The target is the GIN domain-containing putative auto-transporter adhesin head protein from Sphingomonadaceae, possibly a single domain of it: MRTLIVAIPFLFVTACSPSEAGSKPSGVSGARSFAVSGFDSVSLTGPDNVIVRVGGPPSVTATGDTGILARLTVEVVGNQLRIGRDKSSGLSWGGSKGAATVTVALPAIKAASVAGSGDMDIDAVTGASFDGSIAGSGGLNIRQIKADVLSLDVAGSGDAKLAGTAGRAQYSIAGSGGIDAGTLTAGDADISVAGSGGVTAGATGHASVSIVGSGDVEIIGGAKCSVSKIGSGDVTCTR

The starting binder is a nanobody: DVQLQASGGGSVQAGGSLRLSCVASQNISDFFMLGWYRQVPGSQRERVALIMGGFIKYAGSVEGRFTISRDNAKNSIYLQMNNLKPEDSAVYYCRALEDGDYWGQGTQVTVSS

This is the structural model for those sequences.
Amino acid sequence: MRTLIVAIPFLFVTACSPSEAGSKPSGVSGARSFAVSGFDSVSLTGPDNVIVRVGGPPSVTATGDTGILARLTVEVVGNQLRIGRDKSSGLSWGGSKGAATVTVALPAIKAASVAGSGDMDIDAVTGASFDGSIAGSGGLNIRQIKADVLSLDVAGSGDAKLAGTAGRAQYSIAGSGGIDAGTLTAGDADISVAGSGGVTAGATGHASVSIVGSGDVEIIGGAKCSVSKIGSGDVTCTR
Amino acid sequence: DVQLQASGGGSVQAGGSLRLSCVASQNISDFFMLGWYRQVPGSQRERVALIMGGFIKYAGSVEGRFTISRDNAKNSIYLQMNNLKPEDSAVYYCRALEDGDYWGQGTQVTVSS
């Protein structure tokens, strides 16, 4: 069965003032393909979901409700693939309904960010460094990392899950979000929490932990821990 | 889209000071995360300094020597770099994260021994 790429009319974005709250699903499923290349990082803004497959030639496709697909924006700026929605309405967080799924392929990835409430899943990261960031309430899941330097920062209430190995890992939280890196083994770890968020991290060498607030940090894997804390948060270092 | 324009790089002798500036094209007061990163020639990019809400974090190699700050009225982020060392030579990039992930174009810092 040949699926034609639905030529979604540029329904736009009549800049003329769409007054409707958020995007409304059409009830009809479709797909879009985007002819983009030349990116080594992926940025998701808004409520949609992204699946990243690393190791192949560049490809970007989206599936979901055709009304939502019509509002997707996909572009490359510098070396960064930016996935979002038309912001002209300015109203909706995307609610509990109506998310598209964007599938991204690229040869290698150096950075990813999630801003808003959507989720990103990355199958693998291999390279010298990787920078991950979450702003808002969305999620970032990275199934396998092999890096010399890993950095993951969370601002807000979002969550990250990380697995694999790193020479050095740097984790920071500002807010109530969490980082579950208990299945990621680092040589050394540097962890900072401001607020009520939590970190579980693996480390074998040295772990430096700073907490301001009520957040908790668990270090597993036998690292020697240096702890500086202000407030009622707990740090536990175990094997 | 937010554009970030970094400036203030240059050449300086070891022990000297520089102040980097990054001007945003829009209001930065609501950004979740503002920061400076650097890439040493032939190496990977590393995080130098972050502001996340009221929290500021420095890389260990620059703590006590560098100060990140912001001026919301000027939509600007700064990095004051004191007691510079040859190993601080890099391209420095500013970053802002809110409803998107925005990077400046970089400014070169060269510290001669």

The site is a face of neighboring β-strands, rich in alanine and serine and carrying the acidic residues D153 and D190. The nanobody meets it with all three CDRs and framework residue R47. Numbering runs sequentially along each chain rather than by an antibody scheme. All structures and binding changes described here are computational predictions, not experimental observations. Each mutant is compared with the parent sequence, meaning the best design up to that point.

## M52Q

Binder M52, in CDR2, lies against target S172, I173 and A174. The mutant scores far below the parent sequence and is dropped. It cannot be placed reliably on the target. Glutamine is close to methionine in length, so the likely problem is burying a polar amide on a patch that suits a nonpolar chain.

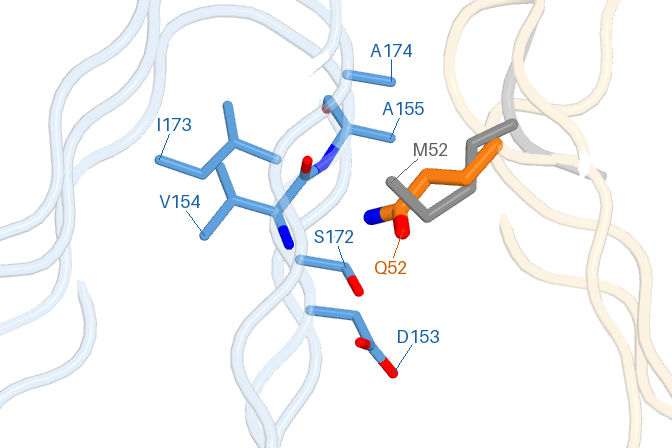
M52Q is overlaid on the parent pose, with the old side chain gray, the new one orange, and target D153–A155 and S172–A174 blue. The close-ups each come from a single predicted structure, whose polar contacts are dashed; a bond that most other predictions lack is treated as absent in the text.

## L50S

Binder L50, in CDR2, rests on target D153. The mutation is predicted to be damaging, and leucine stays. No dependable binding mode emerges. Serine may leave a gap beside the salt bridge between binder R47 and target D153.

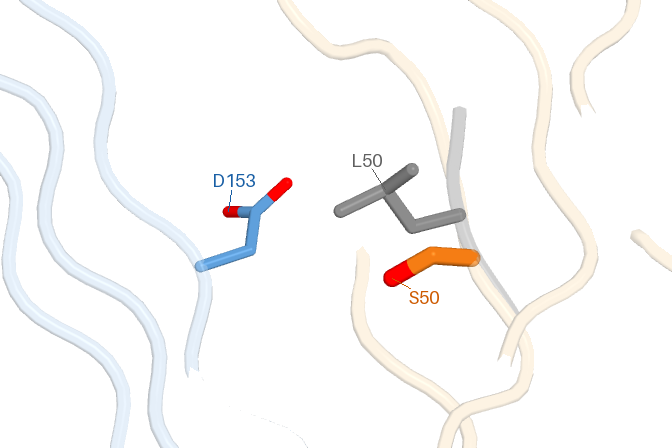
L50S is shown beside target D153.

## G100V

Binder G100, in CDR3, only grazes target T45 and A115. Valine is predicted to be tolerated, without a gain, and is not kept. It reaches target R82, and binder R45 gains a salt bridge to target D131, while binder F32 loses target G136. Added contacts alone evidently do not ensure an improvement.

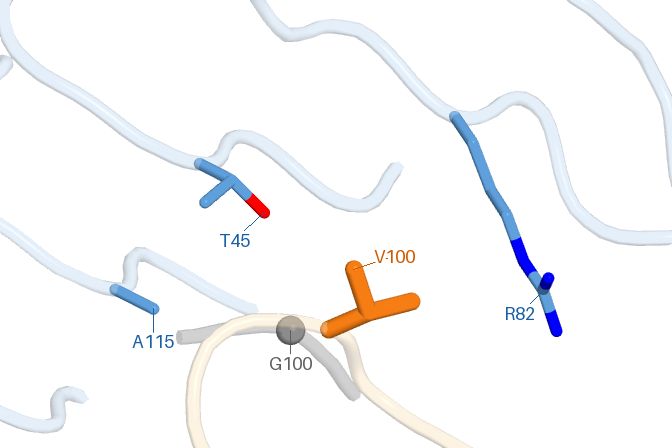
G100V is shown with target T45, R82 and A115.

## F55I

Binder F55, in CDR2, covers target S192 and A194. The mutant scores far above the parent sequence and replaces it. Isoleucine touches the same residues, and binder M52 gains contact with target V154. A compact aliphatic chain may fit these small residues better than a ring does, letting CDR2 settle closer.

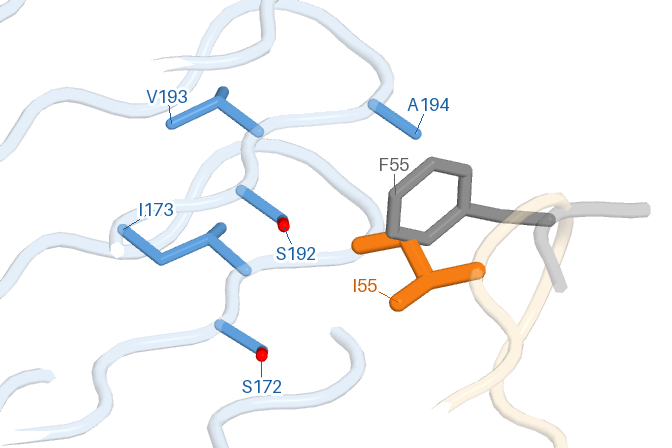
F55I is shown with target S172, I173 and S192–A194.

## M33I+E98G+D101E

Binder M33, in CDR1, contacts target S133 and D153–A155. In CDR3, E98 skims target A115 and A135, and D101 hydrogen-bonds to target Q80 and S113. The mutant outperforms the parent sequence in silico, and all three mutations carry forward.

Binder I33 touches only target A155, G98 remains marginal, and L50 eases away from target D153. E101 keeps the hydrogen bonds and adds target S43, plausibly through its longer reach. No single mutation can be credited.

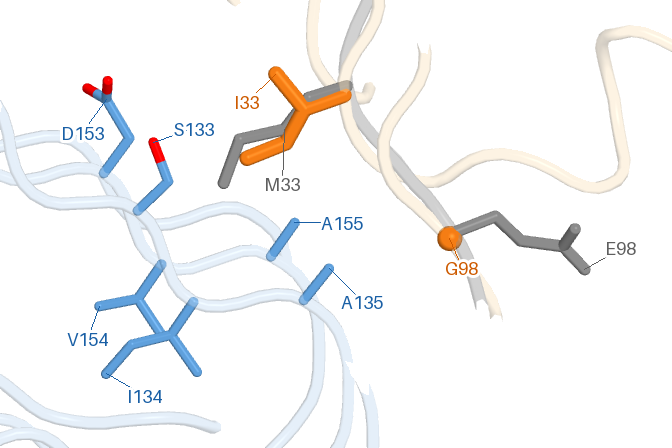
M33I and E98G are shown with target S133–A135 and D153–A155.

## L97Y

Binder L97, in CDR3, sits on target A135. Tyrosine is predicted to be severely damaging and is rejected. The modelled complex is too uncertain to interpret, but a rigid ring may be too bulky for this close approach to the strands.

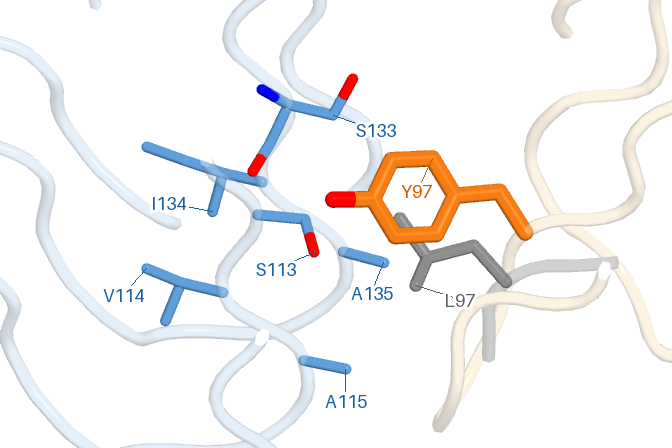
L97Y is shown with target S113–A115 and S133–A135.

## F32Y+L97Y+G100L

Binder F32, in CDR1, covers target A135, G136 and A155. L97 also meets target A135, and G100 brushes target T45 and A115. The combination scores far below the parent sequence, which is retained.

Binder Y32 shifts to target A155 and G156, while L100 makes little contact. Y97 spreads over target S133–A135 and A155 and hydrogen-bonds to the I134 backbone. These contacts do not explain the loss, though Y97 is the leading suspect given its effect alone.

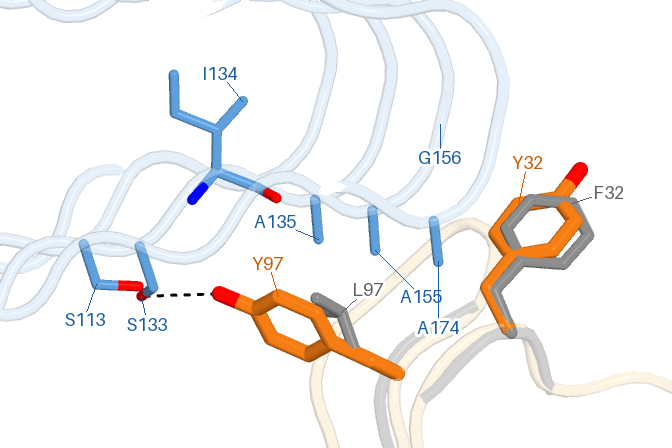
L97Y and F32Y are shown near target S133–A135, A155 and G156, with the parent binder overlaid on the mutant pose.

## R95A

Binder R95, in CDR3, hydrogen-bonds to target S133. The mutant underperforms heavily in silico and is discarded. Its placement is unreliable. Alanine cannot supply the hydrogen bond, and losing the long side chain may also unsettle CDR3.

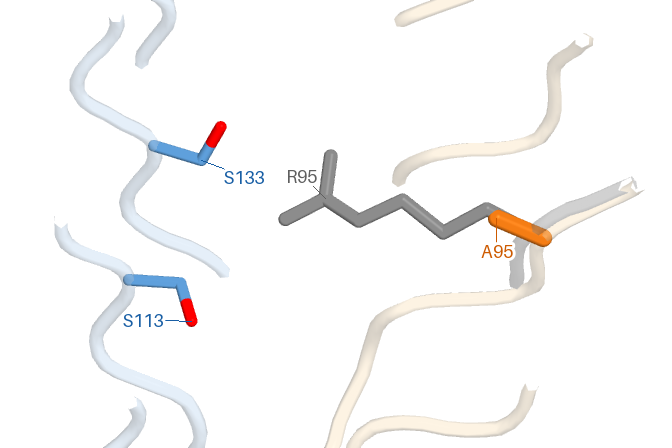
R95A is overlaid on the parent pose beside target S113 and S133.

## L50P+I55M+L97Q

Binder L50 now lightly touches target D153, I55 lies across target S192–A194, and L97 meets target A135. Together the mutations are predicted to be strongly damaging, and none is kept. No credible complex results. Proline could distort the binder's strand and glutamine could spoil a nonpolar contact, but the effects cannot be separated.

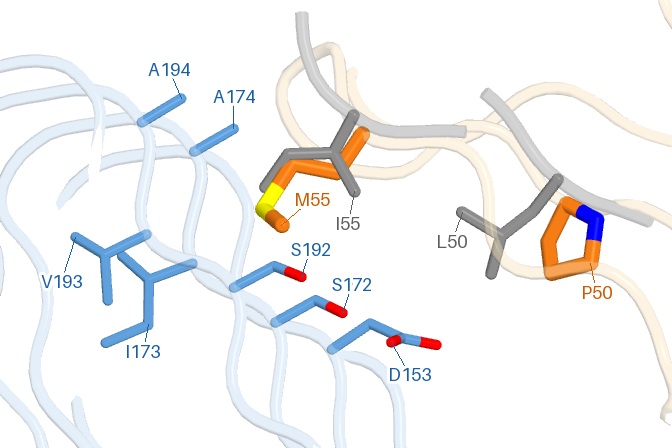
I55M and L50P are overlaid on the parent pose near target D153, S172–A174 and S192–A194.

## M52W+K57S+R95S

Binder M52 spans target D153–A155 and S172–A174. K57, also in CDR2, forms a salt bridge with target D190 and a hydrogen bond with S192, while R95 bonds to target S133. The mutant scores far below the parent sequence and is set aside.

Its orientation is unresolved. Tryptophan may crowd the surface, and the serines are probably too short to replace the polar links. The share due to K57S is unknown.

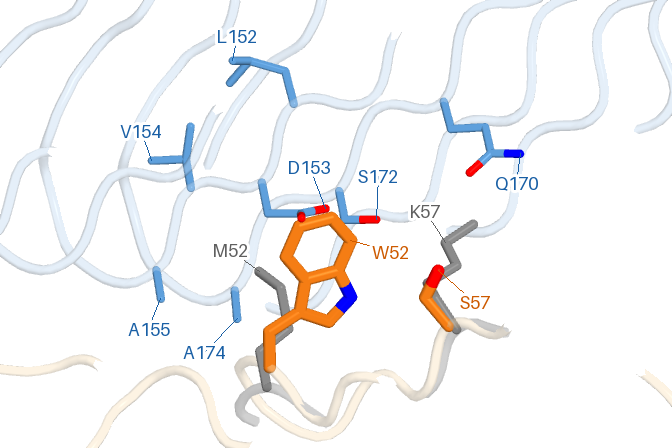
M52W and K57S are overlaid on the parent pose near target L152–A155, Q170, S172 and A174.

## I55L

Binder I55 contacts target S192, V193 and A194. Leucine scores about level with the parent sequence, so isoleucine remains. L55 retains target S192 and A194, while binder M52 loses target I173. The exact branching seems to matter little when the chain is compact and aliphatic.

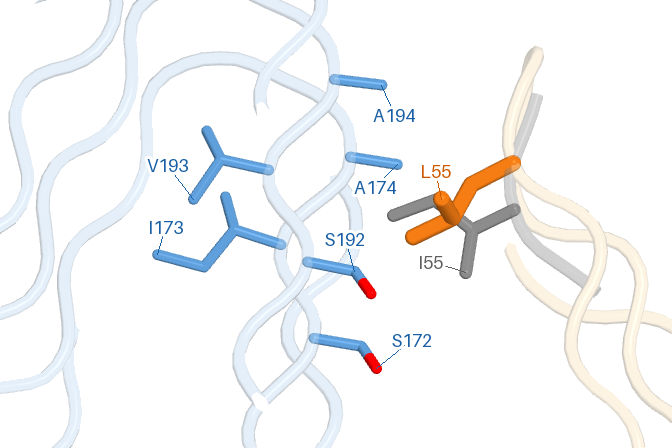
I55L is shown with target S172–A174 and S192–A194.

## F32M

Binder F32 lies over target A135, G136 and A155. Methionine is predicted to be advantageous and joins the parent sequence. It covers the same residues, and binder R47 gains a hydrogen bond to target Q170. A flexible nonpolar chain may follow this shallow surface more easily than a ring.

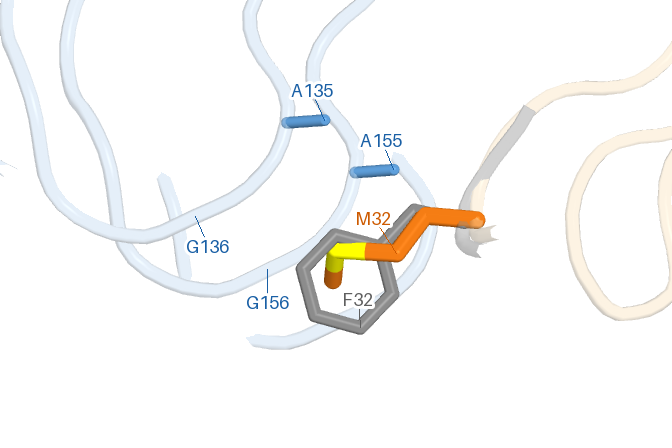
F32M is shown with target A135, G136, A155 and G156.

## I55N

Binder I55 provides nonpolar cover for target S192–A194. The mutant underperforms by a wide margin in silico and is not adopted. Asparagine hydrogen-bonds to target S192 but gives up the packing, and binder K57 loses its own bond to that serine. The new bond therefore seems merely to replace an existing one, at the cost of a hydrophobic contact.

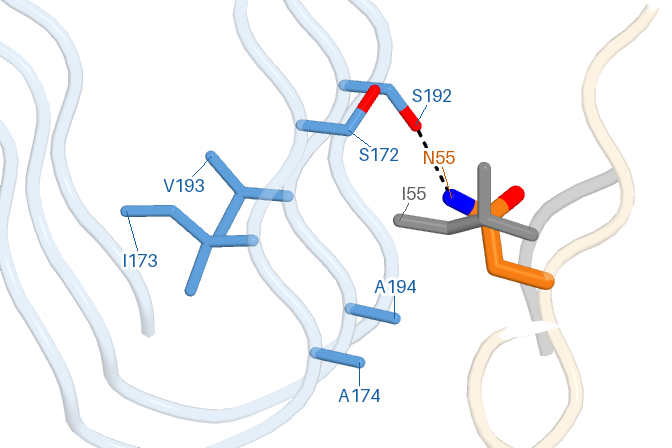
I55N is shown with target S172–A174 and S192–A194.

## I33S+M52Y+G100Y

Binder I33 touches target A155, M52 bridges the target strands carrying V154 and I173, and G100 hardly reaches target T45 and A115. The mutant scores far below the parent sequence, which stands. No trustworthy contacts can be assigned. Lost packing at 33 and crowding at 52 are plausible causes, though none of these mutations is tested alone.

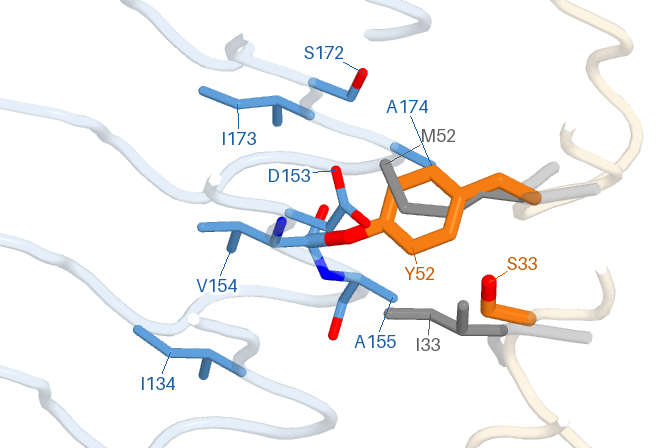
M52Y and I33S are shown with target I134, D153–A155 and S172–A174.

## G54E

Binder G54, in CDR2, makes only glancing contact with target A194. Glutamate is predicted to be tolerated but brings no clear benefit, so glycine stays. E54 just brushes target V212, suggesting that it sits at the rim, where its charge matters little.

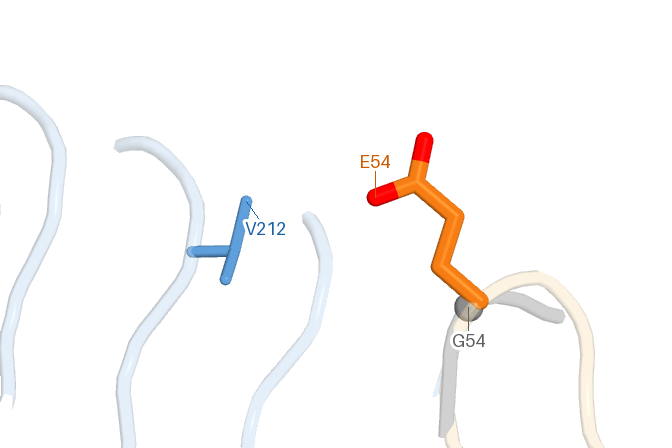
G54E is shown beside target V212.

## The resulting design and what the target favors

The best design overall carries F32M+M33I+F55I+E98G+D101E: DVQLQASGGGSVQAGGSLRLSCVASQNISDFMILGWYRQVPGSQRERVALIMGGIIKYAGSVEGRFTISRDNAKNSIYLQMNNLKPEDSAVYYCRALGDGEYWGQGTQVTVSS

It scores far above the starting nanobody, and its interface is predicted with confidence. The framework also contributes, with binder D1 pairing with target K87 and binder Q44 meeting target K110 and S129.

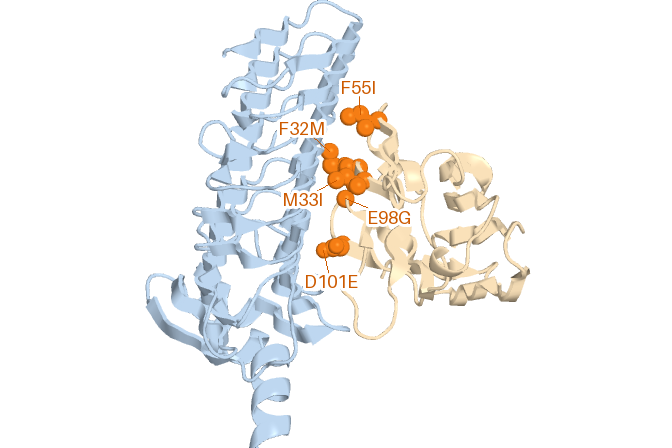
The final complex shows the target in pale blue and the binder in pale orange, with side chains that differ from the start as orange spheres.

The predictions favor medium-sized, nonaromatic hydrophobic side chains over the target's alanine-rich strip. On the binder, that means methionine at 32 over target A135 and A155, methionine at 52 across the V154 and I173 strands, isoleucine or leucine at 55 against S192 and A194, and leucine at 97 on A135.

Around this core, they favor long charged side chains that reach the target's serines and aspartates. Binder R95, bonded to target S133, has the most direct support. Binder R47 and K57 pair with target D153 and D190, though neither is mutated alone. E101, which reaches target S43, Q80 and S113, is favored as part of a set with I33 and G98.

The predictions argue against polar substitutions at binder positions 50, 52 and 55, aromatic rings at 55 and 97, and shortening R95. Rings at 52 also look unfavorable, although they appear only in combinations. The peripheral positions 54 and 100 accept glutamate and valine, respectively, with no predicted gain in binding.